The target is gamma-glutamylcyclotransferase from Bacillota.

Target sequence: MRYYFAYGSNMNLEQMARRCPDAEAVGRCVLKDYRLAFRGNRTGWGVASILPEPGKEVQGLLWKITPKCEKSLDFYEGYPNLYGKKEVTVRTKTGEQANVAVYQLH

Starting minibinder: LKEKLEEEFTKVLKKVDSVEQISKYSSMFLNKAKEVASIEDEDSEEAKEKFKEVENLTTKILEELKNQ

All structures and outcomes here are computed, not measured, with each change judged by how a structure prediction model rates the interface.

## Variant 1: L13->M, S23->I

In the starting binder, the first reference, L13 rests against target Q59, while S23 touches target L13 and hydrogen bonds to the backbone of target M11 and L13. The pair of swaps is predicted to be damaging. The model cannot place this binder reliably, so new contacts are unknown. Isoleucine has no hydroxyl to make serine's bonds, which may contribute.

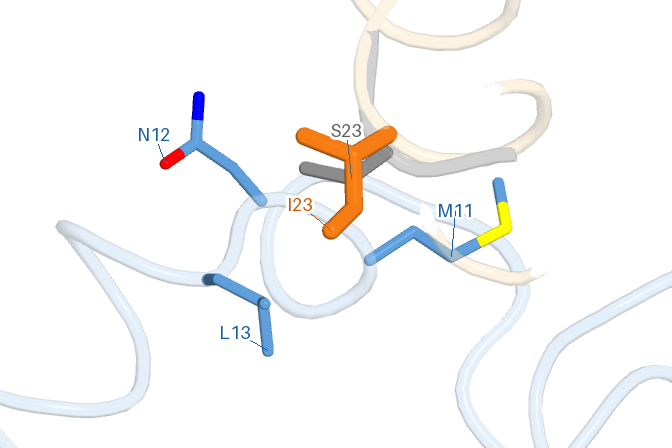
S23->I beside target M11, N12 and L13, with the old side chain gray, the new one orange and target residues blue. Throughout, dashed lines are the polar contacts of just the one model drawn; the description keeps to bonds found in a majority of the models.

## Variant 2: F9->M, A37->K

Binder F9 lies against target M11 and L36, and A37 only grazes target F38, R39, G40 and G46. These swaps are predicted to be tolerated, with no clear gain, so the reference stays. M9 keeps target L36 but loses M11, and K37 reaches target G44 and W45. Binder E6 trades its salt bridge with target K56 for contact with target A37 and F38, including a backbone hydrogen bond. Gains and losses may cancel.

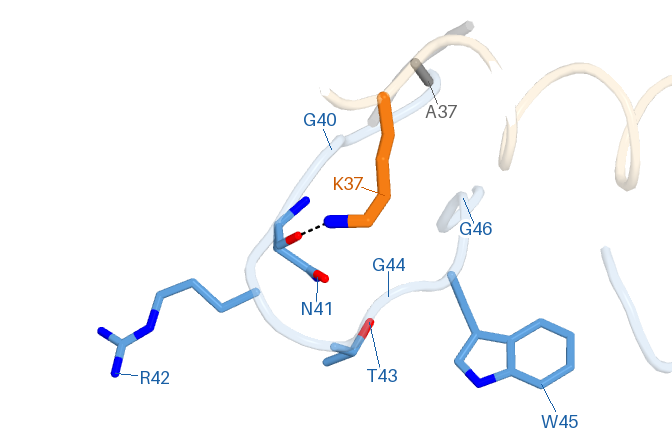
A37->K beside the target stretch from G40 to G46.

## Variant 3: K2->E, L5->H, A33->G

Binder K2, L5 and A33 all touch target F38, and K2 also meets target R39. In silico, the variant underperforms. E2 forms salt bridges with target R35 and R39, H5 stays on target F38, and G33 nearly loses it. Binder E6 gives up its bridge to target K56. The new charge pairs may not repay weaker nonpolar cover of the ring, and glycine also tends to destabilize helices.

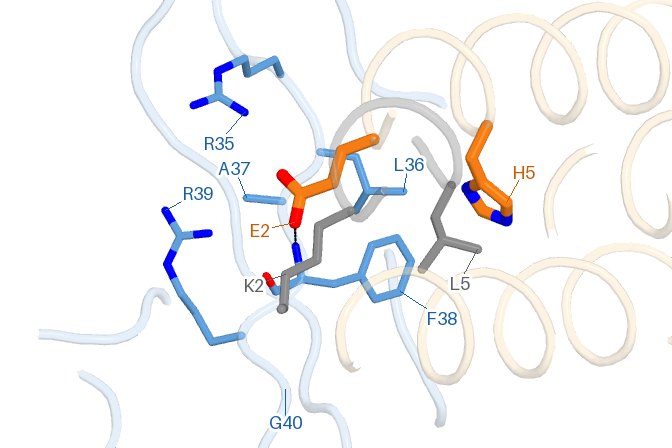
K2->E and L5->H beside target R35 through G40.

## Variant 4: L5->A, F29->H, A33->T

Binder L5 and A33 sit against target F38, which binder F29 only brushes. Together the swaps are predicted to be severely damaging, and no trustworthy complex emerges. One possibility is that a smaller residue and more polar neighbors spoil the hydrophobic surface facing that ring.

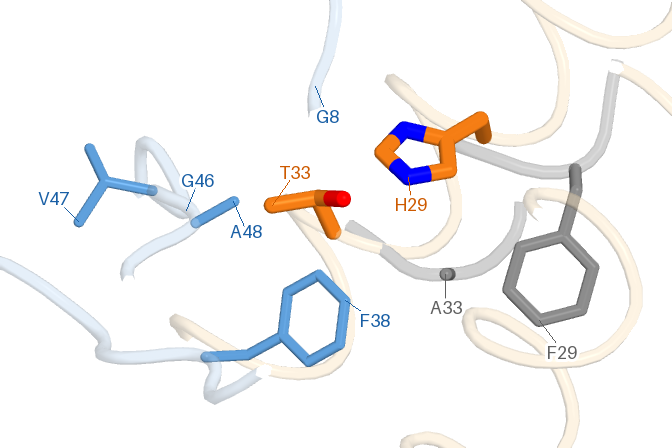
A33->T and F29->H near target G8, F38 and G46.

## Variant 5: K14->L, A37->L

Binder K14 touches target Q59, and A37 sits at the fringe of target F38 and the residues just after it. This variant outperforms the reference in silico by a wide margin and replaces it, carrying both leucines forward.

L14 still touches target Q59, while L37 now presses against target F38. Binder E6 shifts as in variant 2, binder A33 leaves target F38, and S23 loses its bond to target M11. Leucine plausibly fills space beside the ring that alanine leaves open, though the swap at 14 may share the credit.

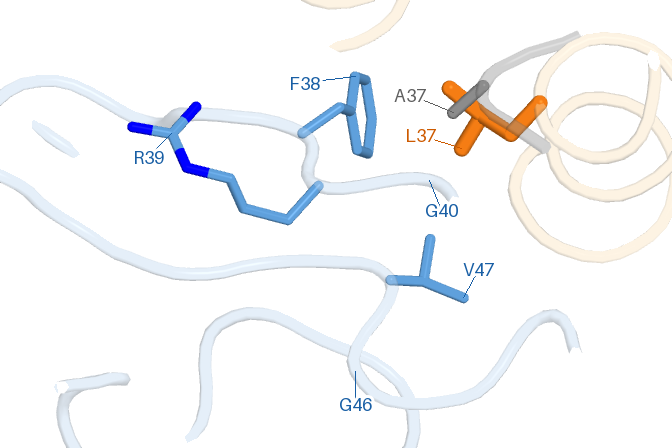
A37->L beside target F38, R39, G40 and G46.

## Variant 6: E6->I, D17->W, S38->V

Binder E6 lies along target L36, A37 and F38, hydrogen bonding to the F38 backbone. Binder D17 forms a salt bridge with target K93, and S38 skims target N41. The combination is predicted to be advantageous, and all three swaps enter the new reference.

I6 covers the same stretch without the hydrogen bond, W17 leans on target R28, and V38 stays peripheral. Binder F9 and L14 slip away from target F38 and Q59, respectively. Isoleucine likely suits this nonpolar patch, and tryptophan offers arginine a broad aromatic face, but neither effect is isolated.

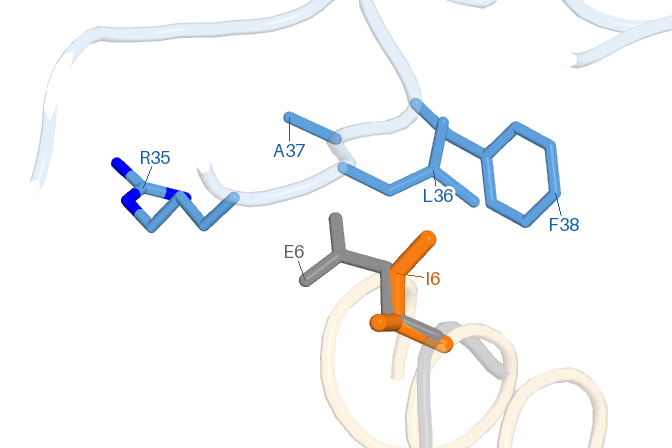
E6->I alongside target R35, L36, A37 and F38.

## Variant 7: F9->A, L13->Y, I22->M

Binder F9 touches target L36. Binder L13 meets target Q59 and makes a backbone hydrogen bond to target R28, and I22 nestles among target M11, R28 and L61. The variant underperforms badly in silico. A9 touches target F38 instead of L36, Y13 turns from target Q59 to M11, and M22 extends to target Q59 and G60. Binder W17 loses target R28. The altered sizes may upset a close fit.

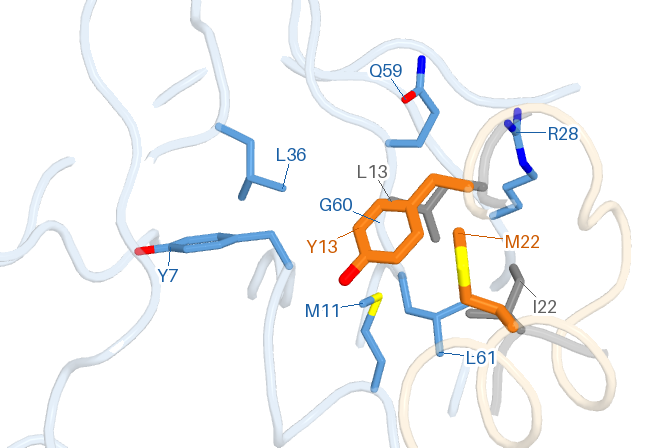
I22->M and L13->Y among target M11, R28, L36, Q59 and L61.

## Variant 8: L14->F, S27->F, K34->L

Binder L14 is only loosely near target R28 and Q59, S27 hydrogen bonds to target N12, and K34 rests on target G44. Heavy damage is predicted. F14 remains marginal, F27 touches target N12 without the bond, and L34 draws back from target G44. Binder I22 loses target L61. The added hydrophobic surface seems to find little to cover, while costing a polar contact.

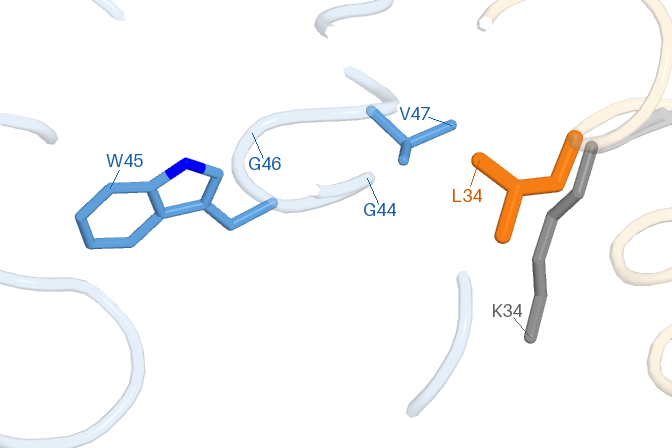
K34->L beside target G44, W45, G46 and V47.

## Variant 9: L13->I, L37->E

Binder L13 touches target Q59 and bonds through the backbone to target R28, while L37 sits on target F38. In silico, this pair underperforms by a large margin. I13 keeps target Q59 but loses the bond. E37 moves to target R42, T43 and G44, hydrogen bonding to the backbone of the last two. Binder L5, I6 and F9 lose target F38, A37 and L36, respectively, suggesting that the new polar contacts do not offset the lost packing.

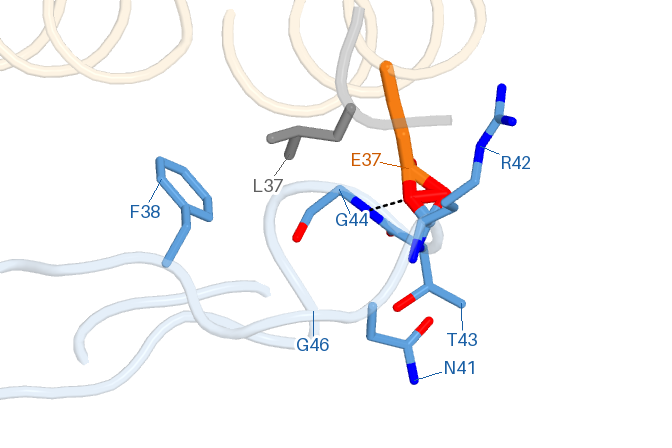
L37->E near target F38, R42, T43 and G44.

## Variant 10: S23->Q, L30->W, L37->Q

Binder S23 touches target L13 and bonds to its backbone. Binder L30 and L37 both contact target F38, with L30 also against target G8. The swaps are predicted to be highly damaging, and the binder's position is too uncertain to read contacts. Larger residues at 23 and 30 could crowd the target backbone, and glutamine at 37 is a more polar partner for the ring.

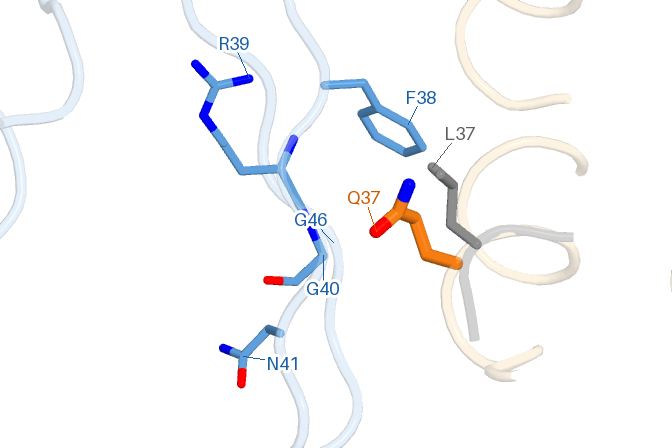
L37->Q near target F38, R39, G40 and G46.

## Variant 11: L14->E, W17->G

Binder L14 grazes target R28 and Q59, and W17 lies against that same arginine. The variant underperforms the reference in silico. E14 stays marginal and forms no salt bridge, while G17 hardly reaches target R28. Losing the tryptophan contact is a plausible cause, though a more flexible loop or the new charge could also matter.

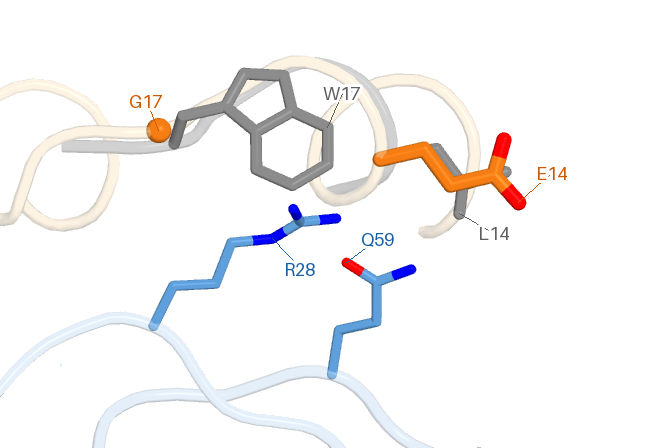
L14->E and W17->G near target R28 and Q59.

## Variant 12: K2->R, L14->A, L37->F

Binder K2 and L37 contact target F38, and L14 sits at the edge of target R28 and Q59. The predicted result is severely damaging. R2 hydrogen bonds to the backbone of target F38 instead of resting against it, A14 stays peripheral, and F37 still touches target F38. Binder I22 loses target L61. These modest changes do not explain so large a drop, though a rigid ring at 37 may fit less well than leucine.

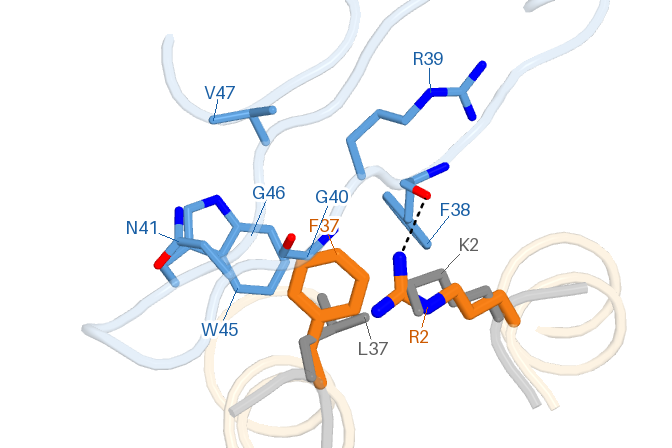
L37->F and K2->R around target F38, R39, G40 and G46.

## Variant 13: I6->E, W17->N, L37->A

Binder I6 spans target L36, A37 and F38, W17 covers target R28, and L37 abuts target F38. This variant falls far short of the reference in silico. E6 keeps target L36 and forms a salt bridge with target R35, but N17 and A37 scarcely touch their former partners. Binder V19 and I22 lose target A25 and L61, respectively. A salt bridge apparently cannot replace so much packing.

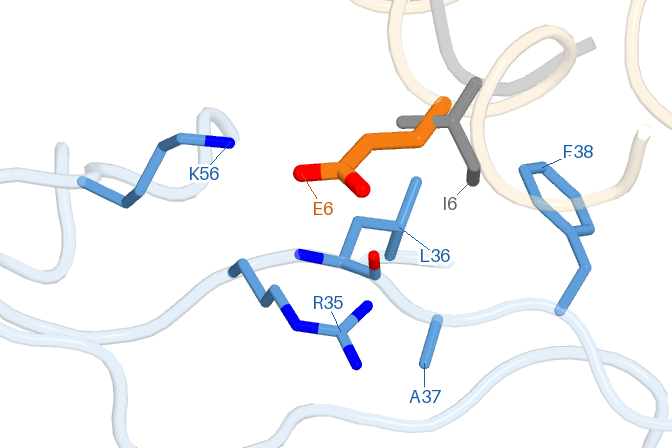
I6->E near target R35, L36, A37, F38 and K56.

## Variant 14: F9->I, I22->L

Binder F9 meets target L36, and I22 meets target M11, R28 and L61. The two swaps are predicted to be very damaging. I9 nearly loses target L36, whereas L22 keeps the same partners as isoleucine. Reach may matter at 9, since the longer methionine held that contact in variant 2 and alanine lost it in variant 7. A poorer fit at 22 remains possible.

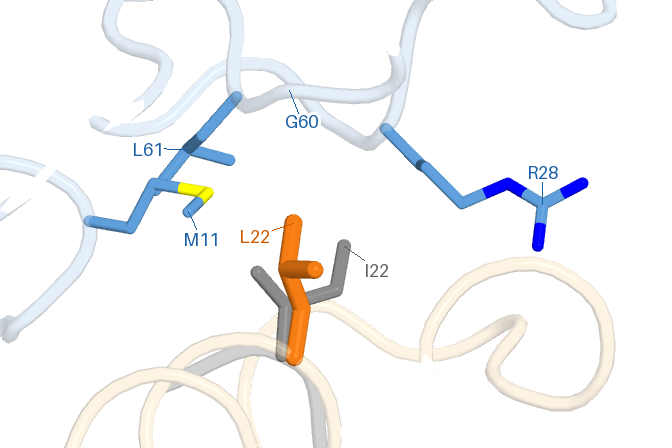
I22->L among target M11, R28, G60 and L61.

## Variant 15: L5->V, I6->Q

Binder L5 touches target F38, and I6 runs along target L36, A37 and F38. In silico, the pair underperforms. V5 keeps its contact, and Q6 hydrogen bonds to the backbone of target L36 and F38 while still touching target A37 and F38. The contacts alone do not account for the decline. Burying an amide may cost more than its bonds return, and valine favors helices less than leucine does.

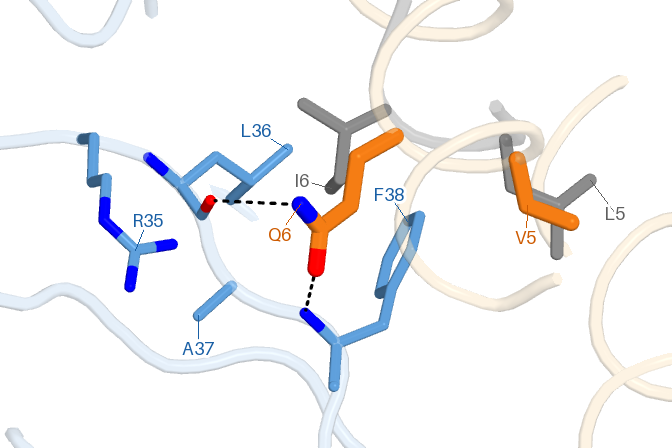
I6->Q and L5->V beside target R35, L36, A37 and F38.

## Variant 16: L5->Y, L30->I, L37->N

Binder L5, L30 and L37 surround target F38, and L30 also meets target G8. The model predicts these swaps to be strongly damaging. Y5 stays on the ring, but I30 shifts to target G8 and S9, and N37 to target G46. Binder K2 also leaves target F38, although binder A33 regains it. Breaking up the leucine cluster is a likely cause.

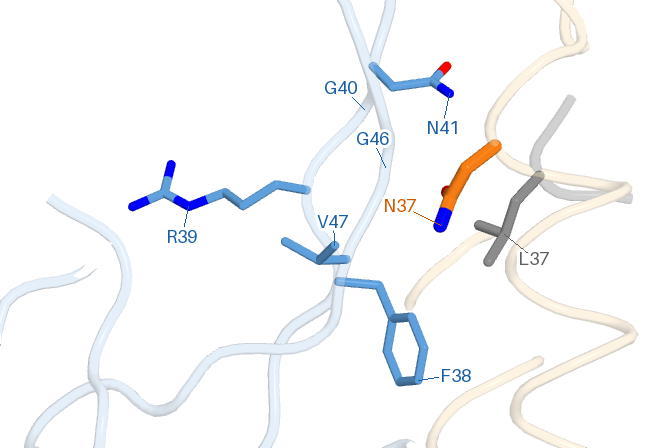
L37->N near target F38, G40 and G46.

## Variant 17: T10->L, I22->V, L30->M

Binder T10 just brushes target Q59, I22 contacts target M11, R28 and L61, and L30 lies between target G8 and F38. The variant underperforms sharply in silico. L10 gains firmer contact with target Q59, but the shorter V22 loses target M11, and M30 exchanges target G8 for W45. A looser fit at 22 or 30 may outweigh the added contact.

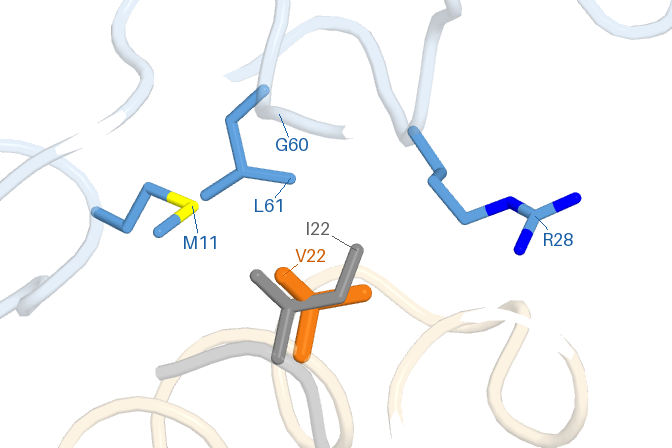
I22->V among target M11, R28, G60 and L61.

## The resulting design

The best design is variant 6, which carries E6->I, K14->L, D17->W, A37->L and S38->V. It far outperforms the starting binder in silico, and its interface is modelled with confidence.

Final sequence: LKEKLIEEFTKVLLKVWSVEQISKYSSMFLNKAKEVLVIEDEDSEEAKEKFKEVENLTTKILEELKNQ

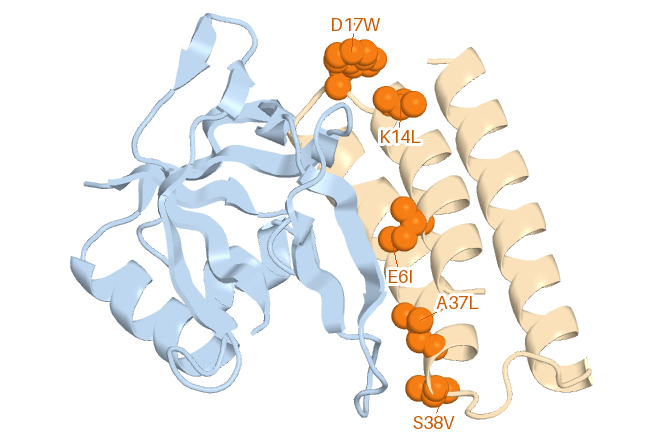
The whole final complex, with the target pale blue, the binder pale orange and side chains that differ from the start as orange spheres.

## What the predictions favor

The predictions favor a fitted nonpolar surface around target F38, made of binder leucines at 5, 30 and 37, with K2 at its edge. Along target L36 to F38, they favor isoleucine at binder position 6 and a long hydrophobic side chain at 9, phenylalanine or possibly methionine.

Around target R28, the favored binder has tryptophan at 17 and backbone hydrogen bonds from L13 and V16. Binder V19 covers target L13, A25 and L61, and I22 fits among target M11, R28 and L61. Small polar serines at 23 and 27 bond to the backbone of target L13 and to target N12. Binder L14 and V38 make little contact, and their contribution is unresolved.

The predictions argue against trading nonpolar packing for salt bridges or hydrogen bonds, replacing the serines with bulky residues, and shrinking the side chains at 9, 17 or 37. Even conservative swaps at 13, 22 and 30 occur only in variants that underperform, so shape appears to matter as well as hydrophobicity. Because every variant combines swaps, these preferences remain inferences about individual positions.